The site on the heat shock protein Hsp15 poses a mixed chemical problem. Glycines and aliphatic side chains lie beside charges of both signs, so a binder must cover nonpolar surface while compensating any polar groups it strips of water. The candidate here is a helical minibinder of 75 residues.

Target sequence: MPPPEPSGGEDAAWQRLDKFLFHARFVKTRGVAARLVAAGGVRINRQITEKPHARLRPGDVLTLALPQGVQVVRVVALGARRGPAAEARRLYEVVAED

Starting binder sequence: QFKRLSRRGVREYLDMLIEYVEKAIKKARKGKMSKRKKRRVLRNSRRKLKFLKKQGLFEDLIREAEELIKELESL

Modelled complex:
């Protein structure tokens, strides 16, 4: 039985993929995040995942097929909330962008 | 929206689209795809393909994606 999702914040072991996309400001809402994931717009570590609840951990690499282009980012930290842009930018590092 | 993507970006988008449709074909052939999910995958794939066609690159991959979408629809 997998453990429940951690409470969140910087000490969480993992976070739902759709939550992270929203917290890191790649999308405007959790609904948009879920639709992007379900439509095959996200790879975790080179594999397309269609599950918005997929587990994401620091060190994972995301490939994001966004309207403005493809971005590749490495997860640095899991955020507790959707904060301002500067806070969100600290959650990941850009590996490559279109 | 007519954003021009880099050649590498378009290729990556196409590769992801093809993979997405191929996974759906596998599920449909195993009987693991509801009519509702199939319609959603087709709609998402067609919208993405329309956007990628406007980039004007990789005609062979575009045709491959079109054929895969037709295959999924027939299942």
């Amino acid at each position: 039985m997998p453990p429940p999702e951690p409470s969140g914040g910087e000490d969480a072991a993992w976070q739902r993929l759709d939550k992270f996309l929203f917290h890191a400001r790649f999308v405007k809402t959790r609904g948009v995040a879920a639709r992007l994931v379900a439509a095959g717009g996200v790879r975790i570590n080179r594999q397309i995942t269609e599950k918005p609840h997929a587990r994401l951990r620091p060190g994972d690499v995301l490939t994001l097929a966004l309207p403005q282009g493809v971005q590749v980012v490495r997860v640095v930290a899991l955020g507790a909330r959707r904060g301002p842009a500067a806070e969100a930018r600290r959650l990941y590092e850009v590996v490559a962008e279109d | 929206q007519f954003k021009r993507l880099s050649r590498r970006g378009v290729r990556e988008y196409l590769d992801m689209l093809i993979e997405y449709v191929e996974k759906a074909i596998k599920k449909a052939r195993k009987g693991k795809m509801s009519k509702r999910k199939k319609r959603r995958v087709l709609r998402n794939s067609r919208r993405k393909l329309k956007f990628l066609k406007k980039q004007g690159l990789f005609e062979d991959l575009i045709r491959e994606a079109e054929e895969l979408i037709k295959e999924l629809e027939s299942l």

All structures are computational predictions, and all outcomes come from scoring their interfaces rather than from measurement. Each design is compared with its parent sequence, the best found so far. Residues belong to the binder unless marked as the target's.

## Design 1: S45A

S45, in helix 2, has no stable contact with the target. With alanine there, the design ranks about level with the parent sequence, which is retained. A45 also makes no lasting contact, probably explaining the indifference.

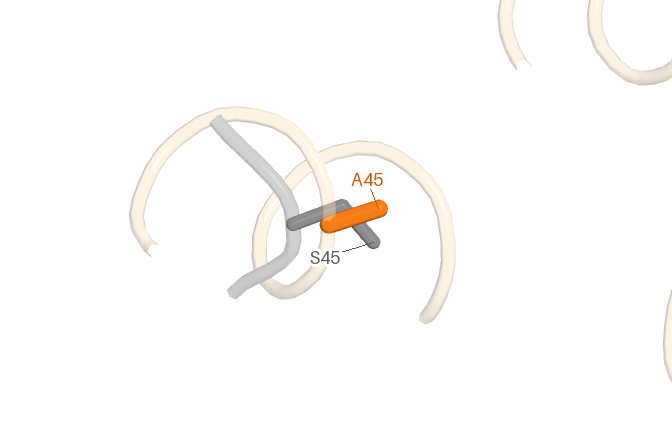
S45A, with no target residue near enough to draw; close-ups show old side chains gray, new ones orange and target residues blue. Only one of the repeated predictions is pictured each time, with dashes for its possible hydrogen bonds; the text follows the consensus of the predictions, so the two can differ.

## Design 2: Y13M

Y13, in helix 1, hydrogen-bonds to the backbone of target A65 and L66 and rests against target A65 and V70. Predicted affinity is higher with methionine, and Y13M is carried forward. M13 lies against target A65, G69 and V70. The tyrosine's hydrogen bonds disappear, as does one from K48 to the target A39 backbone, suggesting that a flexible nonpolar fit outweighs them.

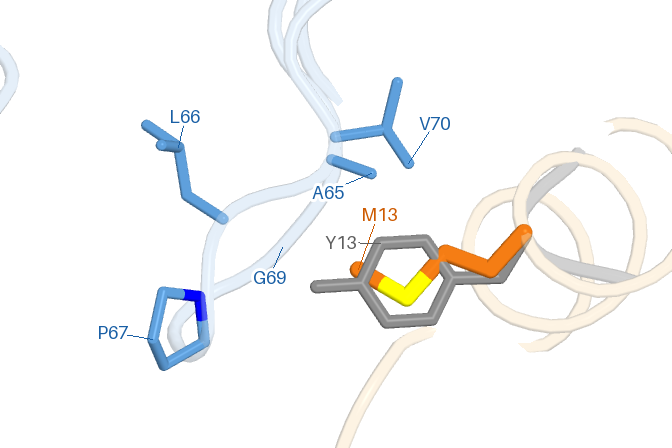
Y13M beside target A65, L66, G69 and V70.

## Design 3: R8Y

Tyrosine replaces R8 of helix 1, which forms a salt bridge with target D98. The rank hardly moves, and arginine stays. Y8 only grazes target V70, V72 and D98, so the bridge seems to contribute little.

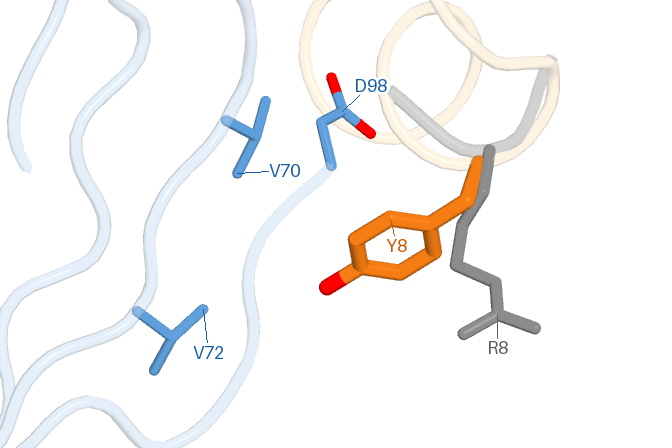
R8Y with target V70, V72 and D98.

## Design 4: E19Y, Y20R, K23M

Along helix 1, E19 pairs with target R43 and touches target I48. Y20 hydrogen-bonds to the target A38 backbone and covers target A39, G40 and E50, while K23 bonds to the target I48 backbone. Replacing all three ranks far lower and is rejected. No reliable binding arrangement emerges; losing several polar anchors may be responsible, but their effects cannot be separated.

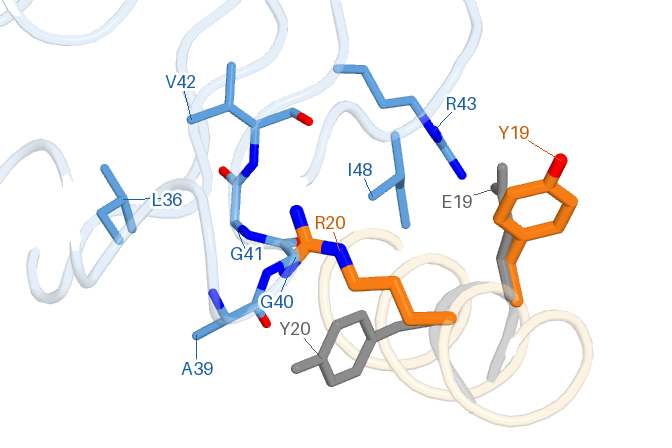
E19Y and Y20R, overlaid on the parent's pose, near target A39, G40, R43 and I48.

## Design 5: G9S

G9, early in helix 1, only brushes target V70 and D98. Serine is superior by the score and enters the parent sequence. It nestles against target G69 and V70 and hydrogen-bonds to target D98 and the target V70 backbone. A small hydroxyl-bearing side chain apparently fills a gap while satisfying nearby polar groups.

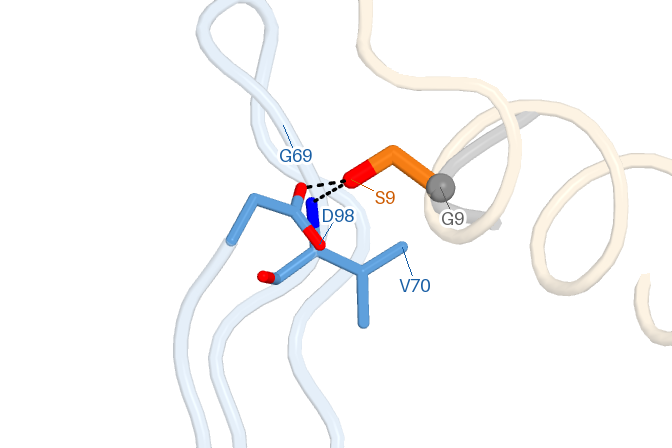
G9S with target G69, V70 and D98.

## Design 6: Y20M

Methionine replaces the tyrosine that covers target A39, G40 and E50 and bonds to the target A38 backbone. The design ranks lower, so Y20 stays. M20 touches target G40, I48 and E50 without that bond; N44 loses target A39, although E12 gains target T63. The ring and hydroxyl probably suit this exposed backbone better than a thioether does.

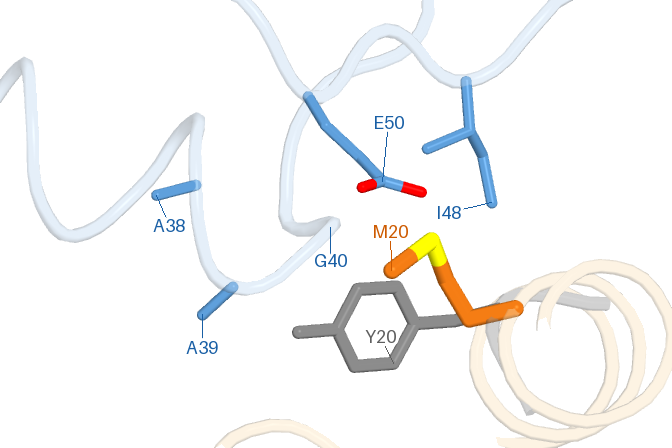
Y20M among target A38, A39, G40, I48 and E50.

## Design 7: K3G, S9G, F51W

In the parent sequence, loop residue K3 touches target Q68 and bonds to its backbone, S9 bonds to target V70 and D98, and F51 of helix 2 grazes target P67. Predicted affinity is much lower with these substitutions, and none is kept. G3 merely brushes target P67 and G9 target V70, W51 has no stable contact, and L5 loses target Q68. Undoing G9S likely explains at least part of the drop.

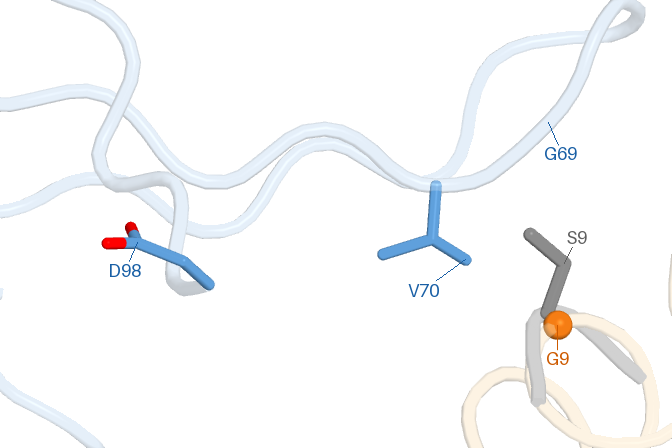
S9G with target G69, V70 and D98.

## Design 8: S9K

Lysine takes the place of the serine seated against target G69 and V70. The result is far inferior by the score and is discarded. The binder cannot be placed with confidence, plausibly because lysine is too long for this space, despite the opposite charge on target D98.

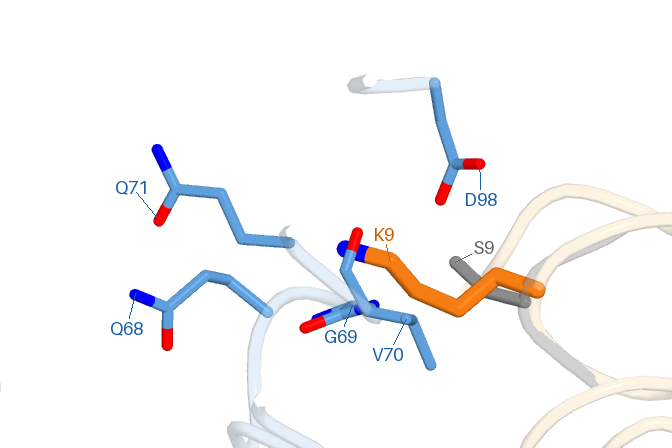
S9K, overlaid on the parent's pose, near target G69, V70 and D98.

## Design 9: E12R

E12, in helix 1, forms a salt bridge with target R43 and leans on target V70. Reversing its charge ranks far lower, leaving the parent sequence unchanged. No dependable complex is predicted, and repulsion between R12 and target R43 is a likely cause.

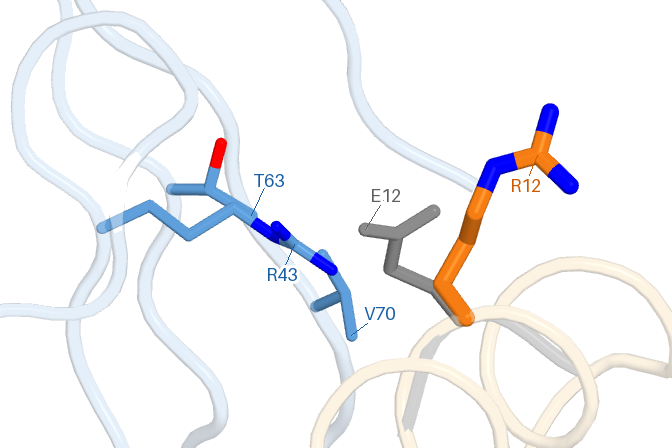
E12R, overlaid on the parent's pose, near target R43, T63 and V70.

## Design 10: S9R

Arginine replaces S9, the hydrogen-bond partner of target V70 and D98. Predicted affinity is far lower, and serine stays. As with lysine, the binding arrangement is uncertain, consistent with too little room for a long cationic side chain.

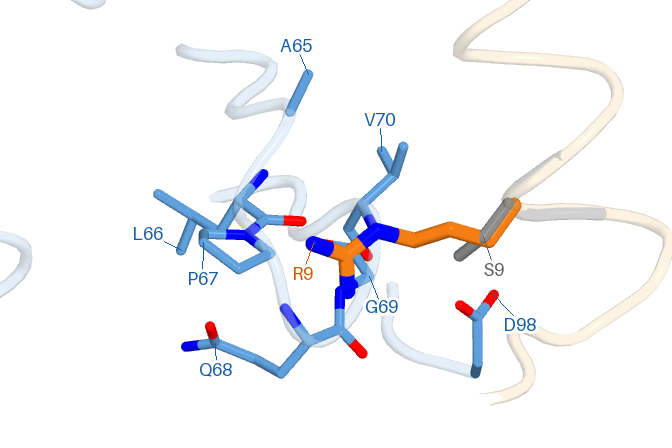
S9R, overlaid on the parent's pose, near target Q68, G69, V70 and D98.

## Design 11: K3Q

K3 touches target Q68 and bonds to its backbone. Glutamine is roughly equivalent by the score and is not adopted. Q3 keeps the contact without the hydrogen bond, which therefore appears dispensable.

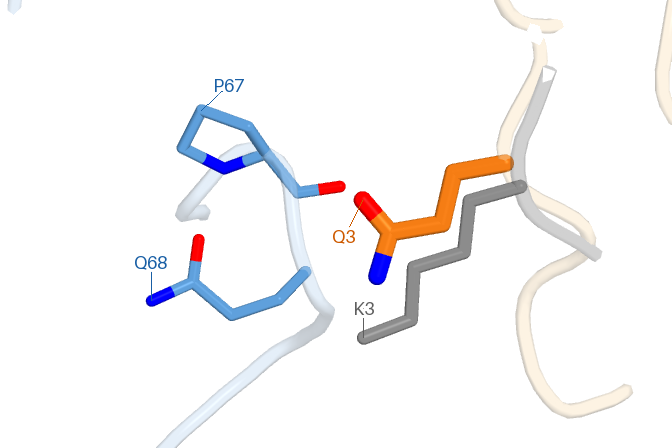
K3Q beside target P67 and Q68.

## Design 12: E12I, E22Q, K23R

Within helix 1, E12 contacts target R43 and V70, E22 has no stable partner on the target, and K23 bonds to the target I48 backbone. The triple substitution ranks higher and becomes the parent sequence. I12 gives up the salt bridge but stays against target V70, Q22 remains unengaged, and R23 lies on target I48 while pairing with target E50. Elsewhere, R8 gains a bridge to target D98 and K3 loses its packing against target Q68. Nonpolar burial and the new ion pairs may both help, but no substitution can be credited alone.

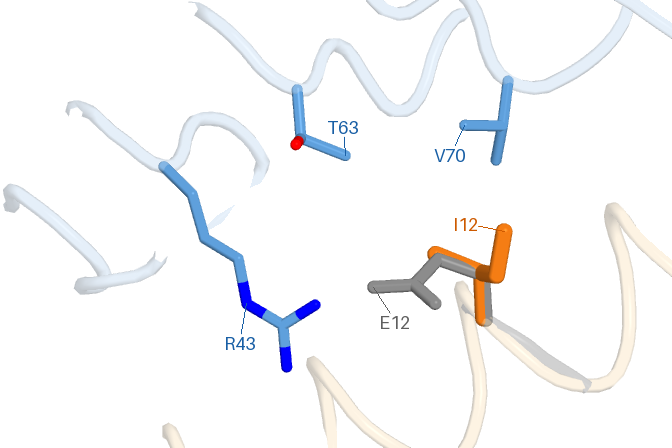
E12I with target R43, T63 and V70.

## Design 13: M16I

M16, midway along helix 1, spans target G41, V42, R43 and A65. Isoleucine is far inferior by the score, so methionine remains. I16 reaches only target R43 and I48, and E19 and Y20 lose their bonds to the target backbone. A β-branched side chain probably cannot follow methionine's path and disturbs its neighbours.

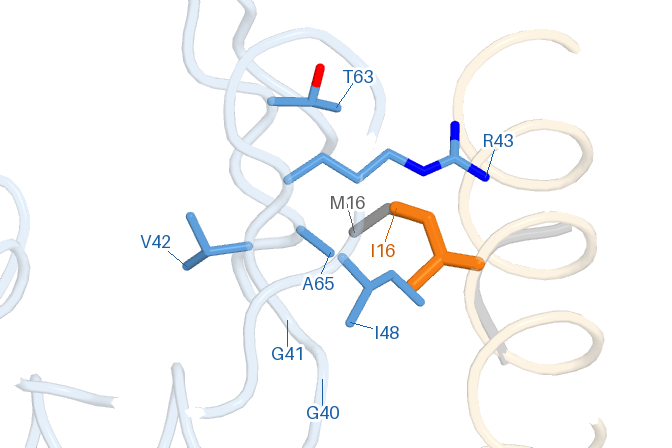
M16I among target G41, V42, R43, I48 and A65.

## Design 14: I62V

I62, in helix 3, makes no lasting target contact. Shortening it to valine leaves predicted affinity essentially unchanged, and the parent sequence stands. V62 is likewise unengaged, which may explain this; K3 regains target Q68, while S6 stops resting against target D98.

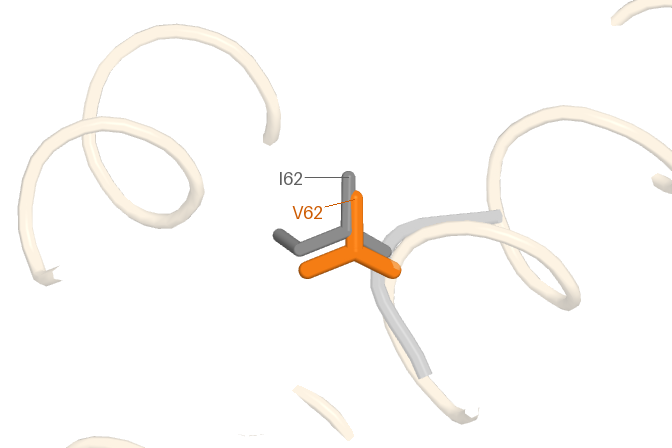
I62V, with no target residue near enough to draw.

## Design 15: Y20R, R29K, E67R

Y20 engages target A38, A39, G40 and E50, whereas R29 (helix 1) and E67 (helix 3) have no stable target contacts. This design ranks far lower and is dropped. R20 bonds to the backbone of target A38 and A39 and pairs with target E50, but no longer covers target G40; K29 and R67 remain unengaged. S6, E19 and N44 each lose an interaction. Loss of the ring is a plausible cause, although the accompanying substitutions cannot be excluded.

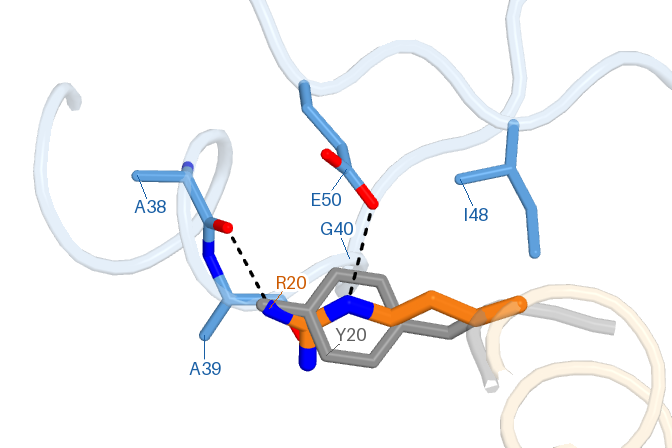
Y20R among target A38, A39, G40 and E50.

## Design 16: S9V, I12L, Y20R

S9 and I12 both meet target V70, and Y20 covers target A39 and G40. With all three replaced, predicted affinity is much lower, and the parent sequence is kept. No trustworthy pose is available to explain why, though earlier designs cast suspicion on positions 9 and 20.

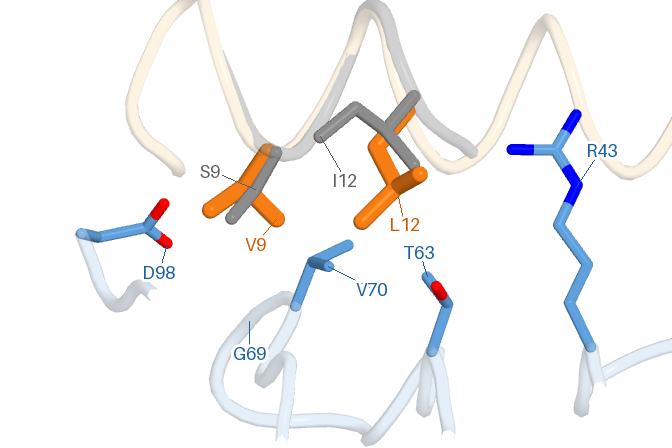
S9V and I12L, overlaid on the parent's pose, near target R43, G69, V70 and D98.

## Design 17: R8H, D15N, M16Y

In helix 1, R8 pairs with target D98, D15 grazes target R43, and M16 lies across target G41 to R43 and A65. The combination is far inferior by the score and is not retained. Its placement is unresolved; crowding by Y16 is possible, but is not tested separately.

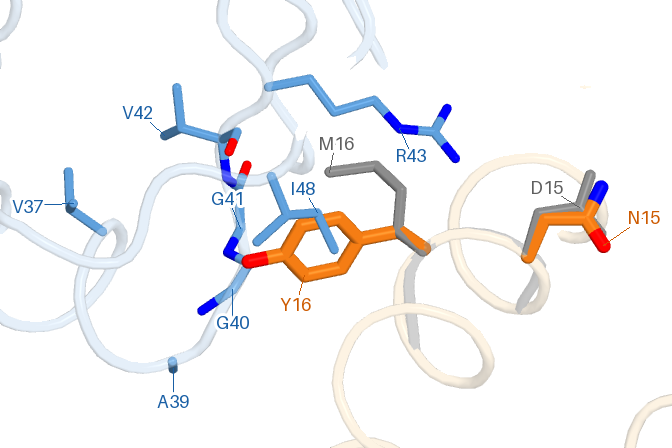
M16Y and D15N, overlaid on the parent's pose, near target G41, V42, R43 and I48.

## The resulting interface

Design 12 is the best overall, carrying G9S, E12I, Y13M, E22Q and K23R. It ranks far higher than the starting binder, and its interface is predicted with confidence.

Final binder sequence: QFKRLSRRSVRIMLDMLIEYVQRAIKKARKGKMSKRKKRRVLRNSRRKLKFLKKQGLFEDLIREAEELIKELESL

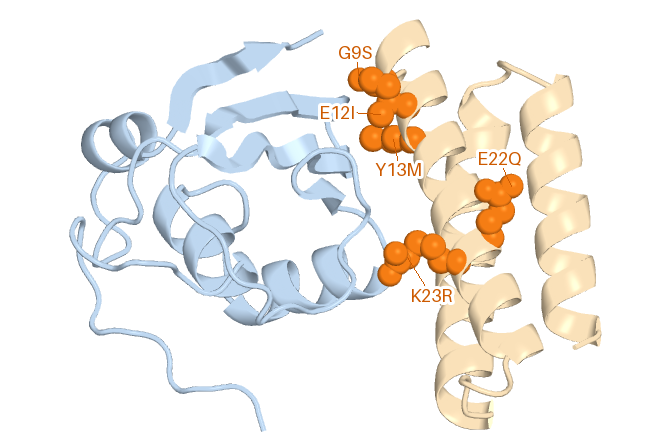
The final complex, with the target pale blue, the binder pale orange and side chains that differ from the start as orange spheres.

The predictions favor an interface carried by one face of helix 1. They prefer a small hydrogen-bonding serine at position 9, beside target V70 and D98, and flexible methionines at 13 and 16, around target A65. At 20 they favor tyrosine, which covers target G40 and bonds to the target A38 backbone. Isoleucine at 12, against target V70, and arginine at 23, paired with target E50, are supported only jointly with E22Q. Glutamate at 19 complements target R43, although it is never varied alone.

Single substitutions at 3, 8, 45 and 62 make little difference. The predictions disfavor long cationic side chains at 9, arginine at 12, isoleucine at 16 and loss of tyrosine at 20. At this site, a side chain's fit appears to count for more than the chance of an additional salt bridge.